# Editing a nanobody against GAR1

The target was H/ACA ribonucleoprotein complex subunit GAR1 from Methanohalophilus.

Target sequence: MKRLGTVSSIDGQGKLVIRAAEGLTSGSLKDLPRIGSVVMDQKVKRIGKVSSVIGPVSSPYVVVKVAKSVSFSELKACVNQKLYVK

Starting nanobody, numbered sequentially along the chain: QVQLQESGGGLVQAGGSLRLSCAASGSISNIFFMGWYRQAPGKEREFVAGIILEDILNYADSVKGRFTISRDNAKNTVYLQMNSLKPEDTAVYYCAVEIYTLTGGYIIITEDNQYWGQGTQVTVSS

Computed backbone of the complex, before any changes:
Amino acid sequence: MKRLGTVSSIDGQGKLVIRAAEGLTSGSLKDLPRIGSVVMDQKVKRIGKVSSVIGPVSSPYVVVKVAKSVSFSELKACVNQKLYVK
Amino acid sequence: QVQLQESGGGLVQAGGSLRLSCAASGSISNIFFMGWYRQAPGKEREFVAGIILEDILNYADSVKGRFTISRDNAKNTVYLQMNSLKPEDTAVYYCAVEIYTLTGGYIIITEDNQYWGQGTQVTVSS
């Protein structure tokens, strides 16, 4: 698993907004996560899928569409937690 | 708008080979990813092989050493050479393209810039 970053917030549509891990891109497009990549927590539980990558290439935000299987309490628990892509 | 057309599928005996092609047309710029997925009946669509940007090749473990992906940038066409085919490779193969926008160091990649072909059937008989 590759570290994606830390969840900074939940947006108005219930998506997780992740500040990319330092060094994720190194300023290179090749290191950006692909749309639809499966996102997991530290326990390898599926949280959702990447829906957007937006921002400066060196420090982007990654937006995650949360899986329907994730409860609202689990979603709130993700804030300030590290998430990963496969 | 980007339109994708797959070709090259068909019926082949186990151990045989096929070559898939996918031609992209329309408003094509800044290709982030171009490659192939497949879906067998009753299974989820799975990644097969792809090219990130112009030169980073990725393969699913199940096809490494048997499949080769390549791209003709002038024609916006990606090819999948499939050798040593097995019945387990039987599926509908879909071409996929992701494009990005980059302005002033600001990147935008969203689901709205992800495009799919209609699929081409590959059937490998024993």

All structures and binding effects described here were predicted by computation, and none was measured at the bench.

## 1. I109L

I109L, in the binder's CDR3, gave a predicted gain over the starting design and became the current lead. Isoleucine had rested against target I35 while its backbone hydrogen-bonded to that of target V53. Leucine kept both interactions and added side-chain contact with V53. Binder T110 also settled against target I54, while binder F32 lost its contact with target R34. Moving the side chain's branch point outward probably fitted this hydrophobic patch better.

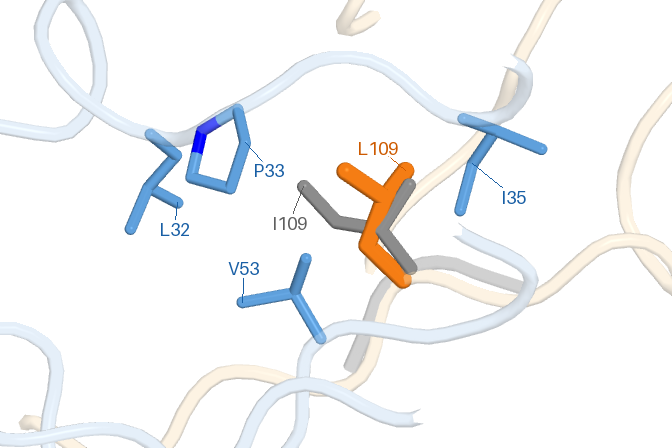
I109L with target L32, P33, I35 and V53, showing the old side chain in gray, the new one in orange and target residues in blue. Each close-up shows one of several predicted models, with close polar atoms joined by dashes; the discussion ignores those that don't recur across predictions.

## 2. Q114V

Q114V, in CDR3, left predicted affinity about the same and was not kept. Glutamine had only grazed target I35, whereas valine sat against it. Binder F32 regained contact with target R34, but binder T110 came away from target I54, so the changes may have offset one another.

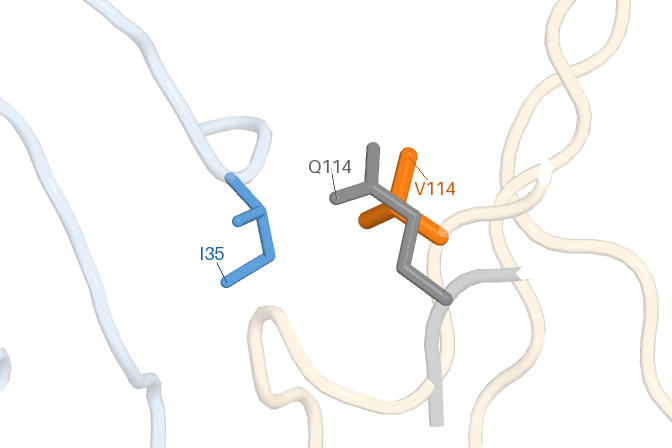
Q114V beside target I35.

## 3. Y106S

The CDR3 edit Y106S produced a large predicted loss against the current lead. The tyrosine had lain across target I54, G55 and P56, and with serine the model could not place the binder reliably. Glycine and proline offer a surface well suited to a flat ring, and serine was probably too small and polar to cover it.

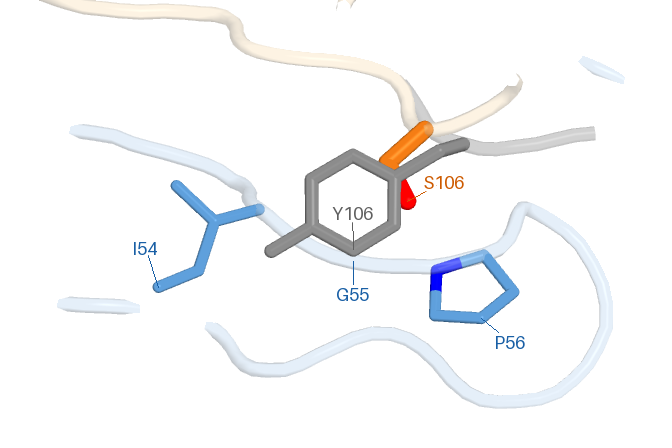
Y106S with target I54, G55 and P56.

## 4. Y100F

With Y100F in CDR3, the variant was about as likely to bind as the current lead, by the model, and tyrosine stayed. Both rings leaned on target L29. This suggested that the ring supplied the contact and the hydroxyl added little.

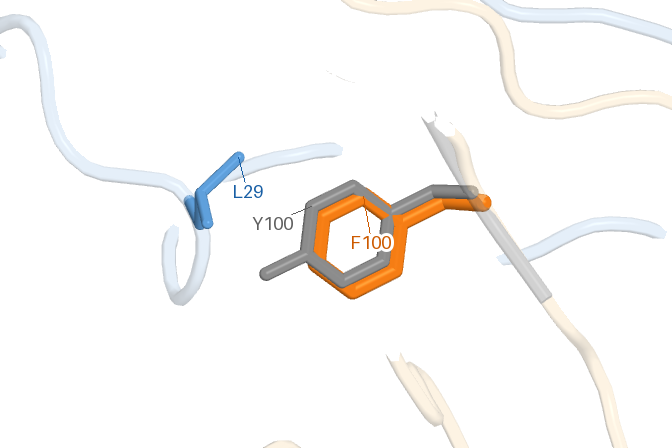
Y100F next to target L29.

## 5. L109W

L109W brought no clear predicted gain or loss, so leucine was retained. Tryptophan preserved the contacts with target I35 and V53, including the backbone hydrogen bond, and extended to target P33 and R34. Binder F32 picked up target L29, but binder I107 lost it, and binder Y37 lost its hydrogen bond to target R34. The larger ring seemed to gain surface at its neighbours' expense.

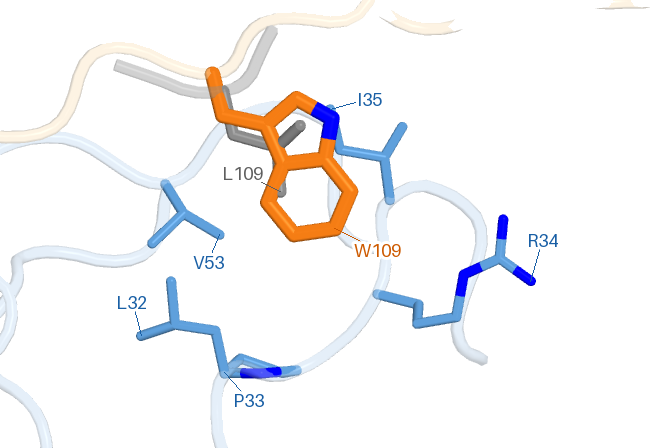
L109W among target L32, P33, R34, I35 and V53.

## 6. Y106R

Y106R was expected to reduce affinity sharply. Where tyrosine had covered target I54, G55 and P56, arginine yielded no dependable bound arrangement. Arginine is long, so the earlier result with serine probably reflected more than size: a flexible, charged chain appeared to be a poor substitute for the ring as well.

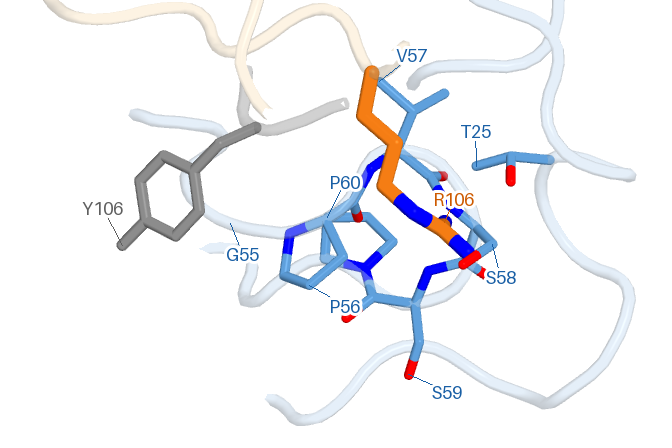
Y106R laid onto the earlier design's pose, with target T25, G55, P56, V57, S58, S59 and P60.

## 7. I56N

I56N, in CDR2, made little difference to predicted binding and was not carried forward. Isoleucine had lain against target K30, which asparagine only brushed. That hydrophobic contact therefore seemed to contribute little.

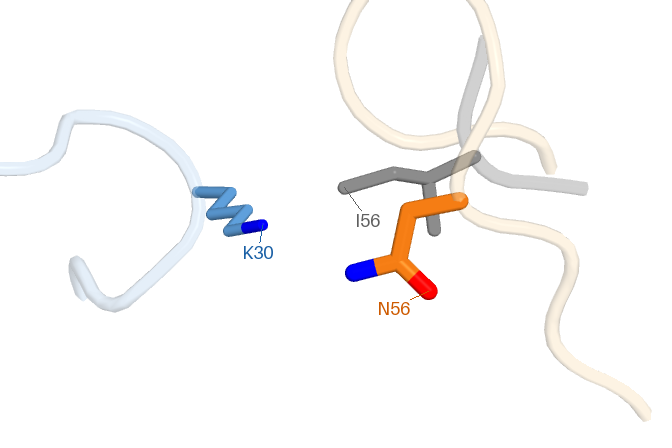
I56N beside target K30.

## 8. Y106K

Y106K made the binder far less likely to bind, by the model. Once again, removing the ring that covered target I54, G55 and P56 left no reliable complex to inspect. Together, serine, arginine and lysine pointed to a need for a broad, largely nonpolar face here, although no other aromatic residue was tried.

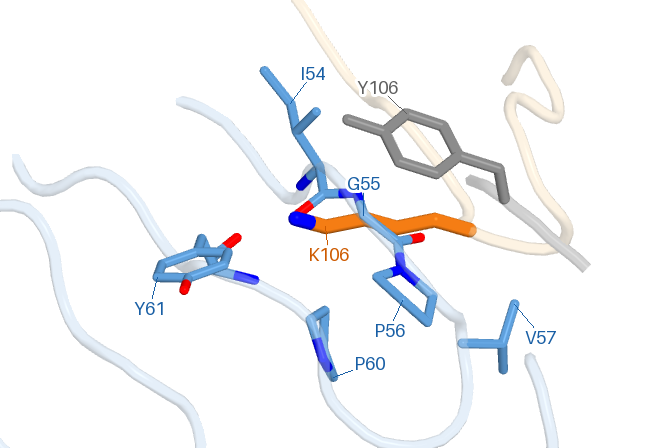
Y106K superimposed on the earlier design's pose, with target I54, G55, P56, V57, P60 and Y61.

## 9. G105P

G105P, in CDR3, came out as a predicted loss, and glycine stayed. The backbone hydrogen bond to target V57 survived, and binder I108 gained contact with target I54, so the contacts did not explain the result. Proline restricts backbone angles and may have strained a loop shape that glycine adopted easily.

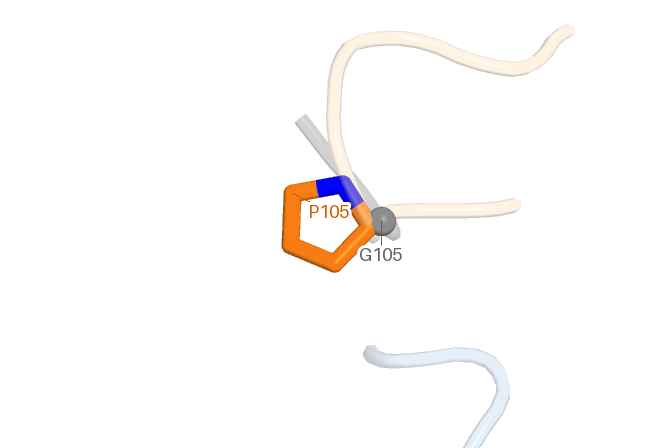
G105P, with no target residue near enough to be drawn.

## 10. E98Q

E98Q, in CDR3, was expected to enhance affinity, and the current lead became I109L/E98Q. Glutamate had formed a salt bridge with target R34. Glutamine gave that up, hydrogen-bonded to the backbone of target I35 and rested against that residue. Binder F32 also gained contact with target P33 and R34, and the binder's framework F47 met R34.

Unlike a carboxylate, an amide can donate a hydrogen bond, which may have suited the target backbone here. Releasing R34 may also have let it lie against the binder's aromatic rings, a favorable setting for arginine.

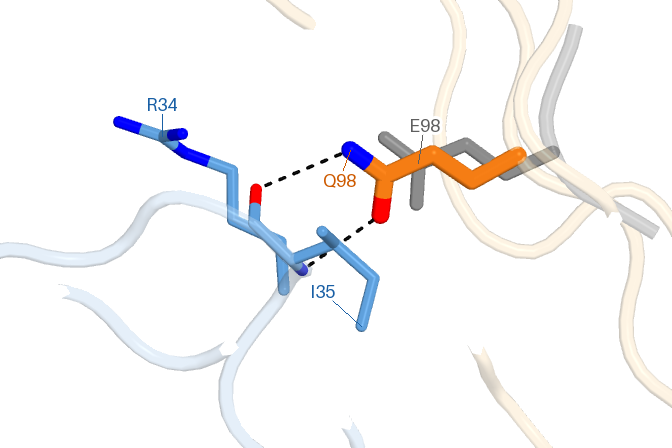
E98Q with target R34 and I35.

## 11. F32N

A large predicted loss followed the CDR1 edit F32N, relative to the new lead. Phenylalanine had covered target L32, P33 and R34, whereas asparagine scarcely reached R34. Binder F33 and F47 also lost contact with that arginine, and binder Y37 lost its hydrogen bond to it, although binder I52 now touched it. F32 appeared both to bury target surface and to help hold R34 among the other rings.

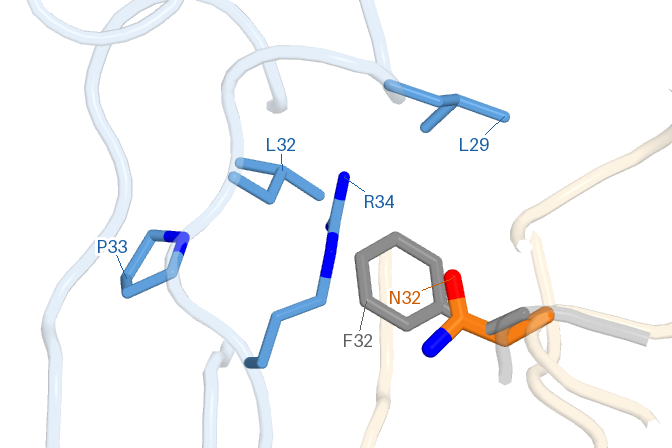
F32N with target L29, L32, P33 and R34.

## 12. L102V

L102V, in CDR3, was expected to reduce affinity greatly. Leucine had made only glancing contact with target L29 and V57, and valine made no consistent contact with the target. So small a change in contacts did not account for the size of the effect. Leucine may have supported the shape of CDR3 in a way that the shorter, beta-branched valine could not.

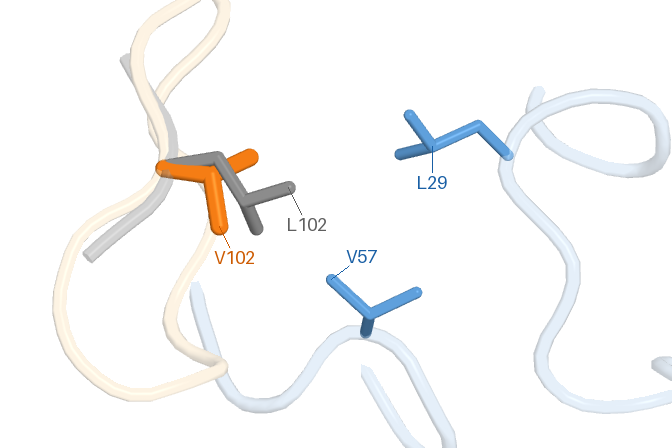
L102V near target L29 and V57.

## 13. T110R

By the model, the CDR3 variant T110R was much less likely to bind. Both threonine and arginine lay against target S52 and I54, so the contacts offered no explanation. Threonine favors an extended backbone and may have helped CDR3 run alongside the target strand. Arginine's bulk or positive charge could also have been unfavorable.

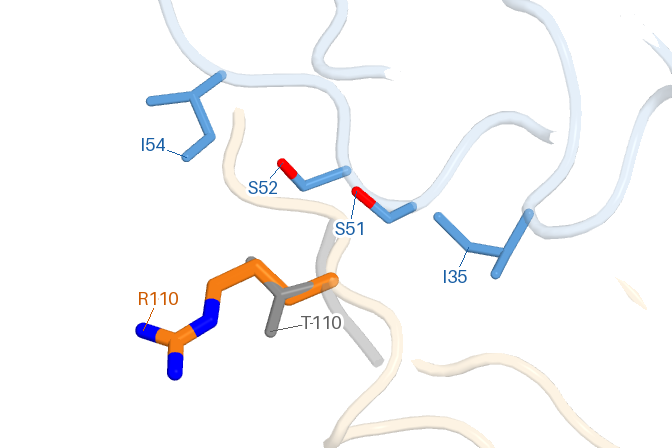
T110R with target I35, S51, S52 and I54.

## 14. D55Y

Predicted affinity held roughly steady with D55Y in CDR2, and the current lead was unchanged. Aspartate had formed a salt bridge with target K30, while tyrosine only skimmed it. As with I56N, weakening an interaction with this lysine cost little, perhaps because water competes well for a flexible, charged side chain.

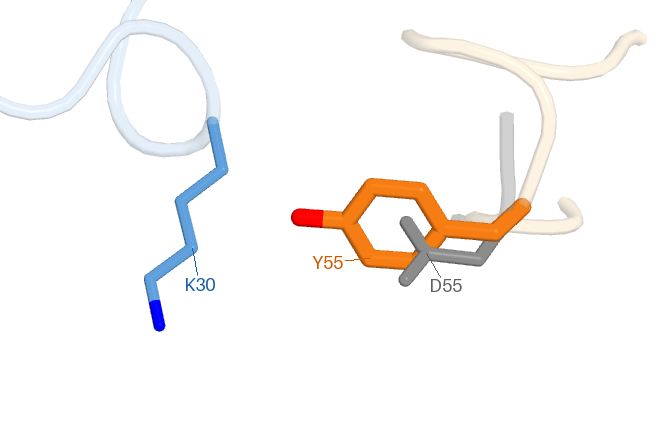
D55Y beside target K30.

## 15. E111Q

E111Q, in CDR3, led to a large predicted loss. Glutamine kept the backbone hydrogen bond and packing with target S51 and added contact with target I35, so no lost contact accounted for the outcome. Charge was a plausible cause: E111 had formed a salt bridge with target K65 in the starting design. That bridge was not seen in the current lead, but a longer-range attraction may have remained. The same chemical swap thus had opposite predicted effects at binder positions 98 and 111.

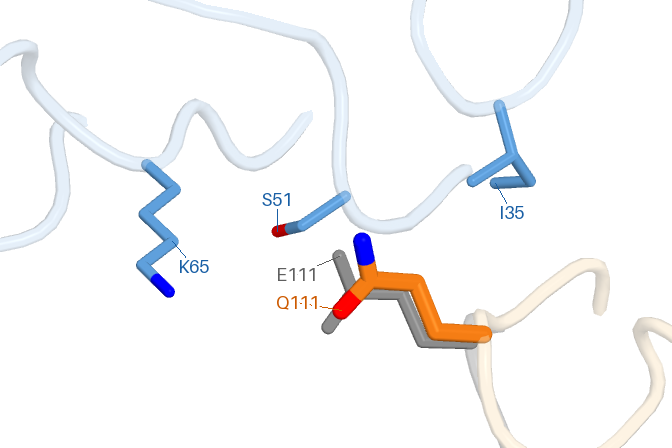
E111Q with target I35, S51 and K65.

## 16. I107R

The CDR3 edit I107R left the binder far less likely to bind, by the model. Isoleucine had nestled among target L29, L32 and V57, with its backbone hydrogen-bonded to that of target G55. No trustworthy placement emerged with arginine. Burying a long, charged side chain among these nonpolar residues was probably too costly.

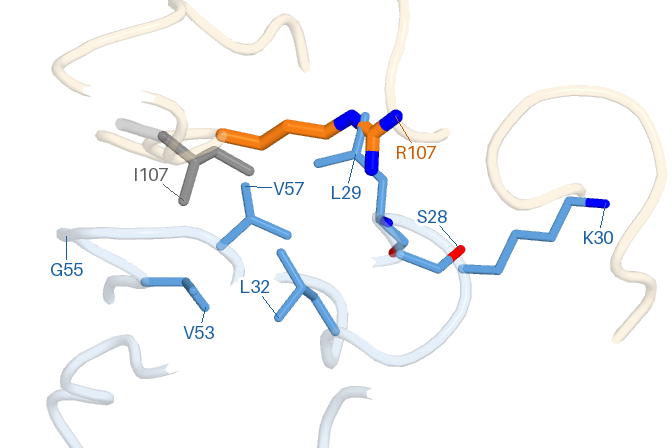
I107R laid onto the earlier design's pose, with target S28, L29, K30, L32, V53, G55 and V57.

## 17. I108F

I108F, in CDR3, was about neutral for predicted affinity and was set aside. Isoleucine had hardly reached target V53. Phenylalanine settled on target I54, but binder Y106 lost its own contact with that residue, so one ring may simply have taken over from the other.

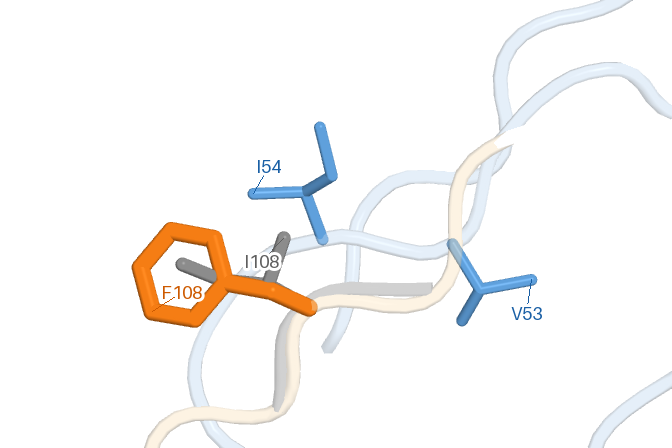
I108F with target V53 and I54.

## 18. I108V

I108V was expected neither to enhance nor to reduce affinity appreciably, and isoleucine stayed. A faint contact with target V53 became faint contacts with V53 and I54. With both a larger and a smaller hydrophobic residue tolerated, this side chain seemed to carry little of the interface.

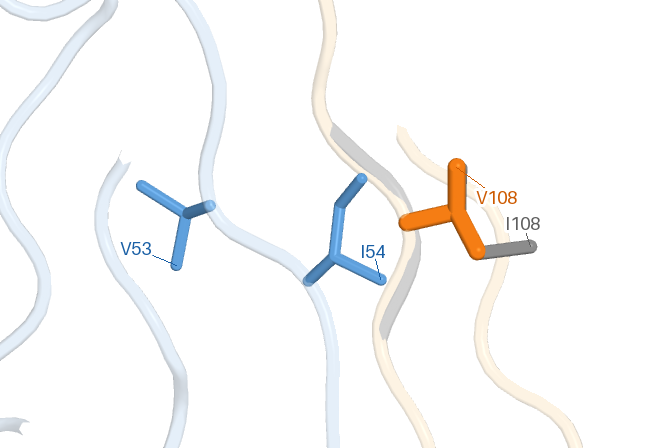
I108V near target V53 and I54.

## The final design and what the predictions favor

The best design overall was I109L/E98Q, which showed a large predicted gain over the starting nanobody and a confidently modelled interface.

Final sequence: QVQLQESGGGLVQAGGSLRLSCAASGSISNIFFMGWYRQAPGKEREFVAGIILEDILNYADSVKGRFTISRDNAKNTVYLQMNSLKPEDTAVYYCAVQIYTLTGGYIILTEDNQYWGQGTQVTVSS

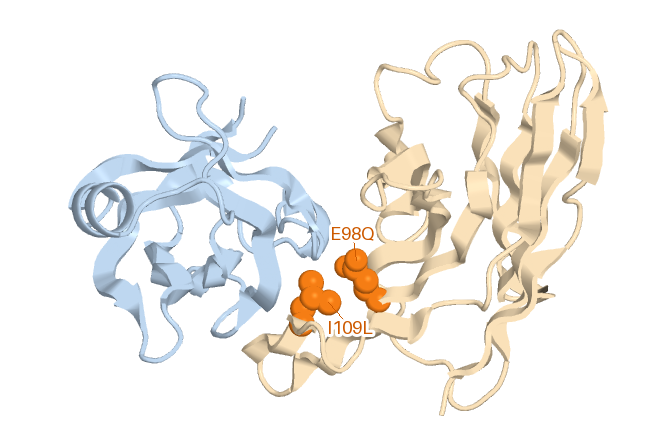
The whole final complex, with the target in pale blue, the binder in pale orange and the side chains changed by I109L/E98Q as orange spheres.

The predictions favored a CDR3 that ran along the target from S51 to V57, held by backbone hydrogen bonds from binder G105, I107, L109 and E111. Along that stretch they favored an aromatic ring at binder 106 over target I54, G55 and P56, and a nonpolar side chain at 107 among target L29, L32 and V57. At 109 they preferred a hydrophobic residue reaching both target I35 and V53, with leucine doing as well as tryptophan.

Around target R34, the model favored the binder's aromatic F32, F33, Y37 and F47, though only F32 was tested by an edit. At binder 98, a neutral amide bonded to the backbone of target I35 was preferred to a salt bridge with R34.

The predictions argued against small polar or positively charged residues at binder 106, arginine at 107 or 110, asparagine at 32 and proline at 105. They also favored keeping L102 and the negative charge of E111, where conservative edits brought large predicted losses that the contacts did not explain. Binder positions 55, 56, 108 and 114 tolerated the edits tried, as did 100 with its ring preserved, but none of those edits offered a predicted gain.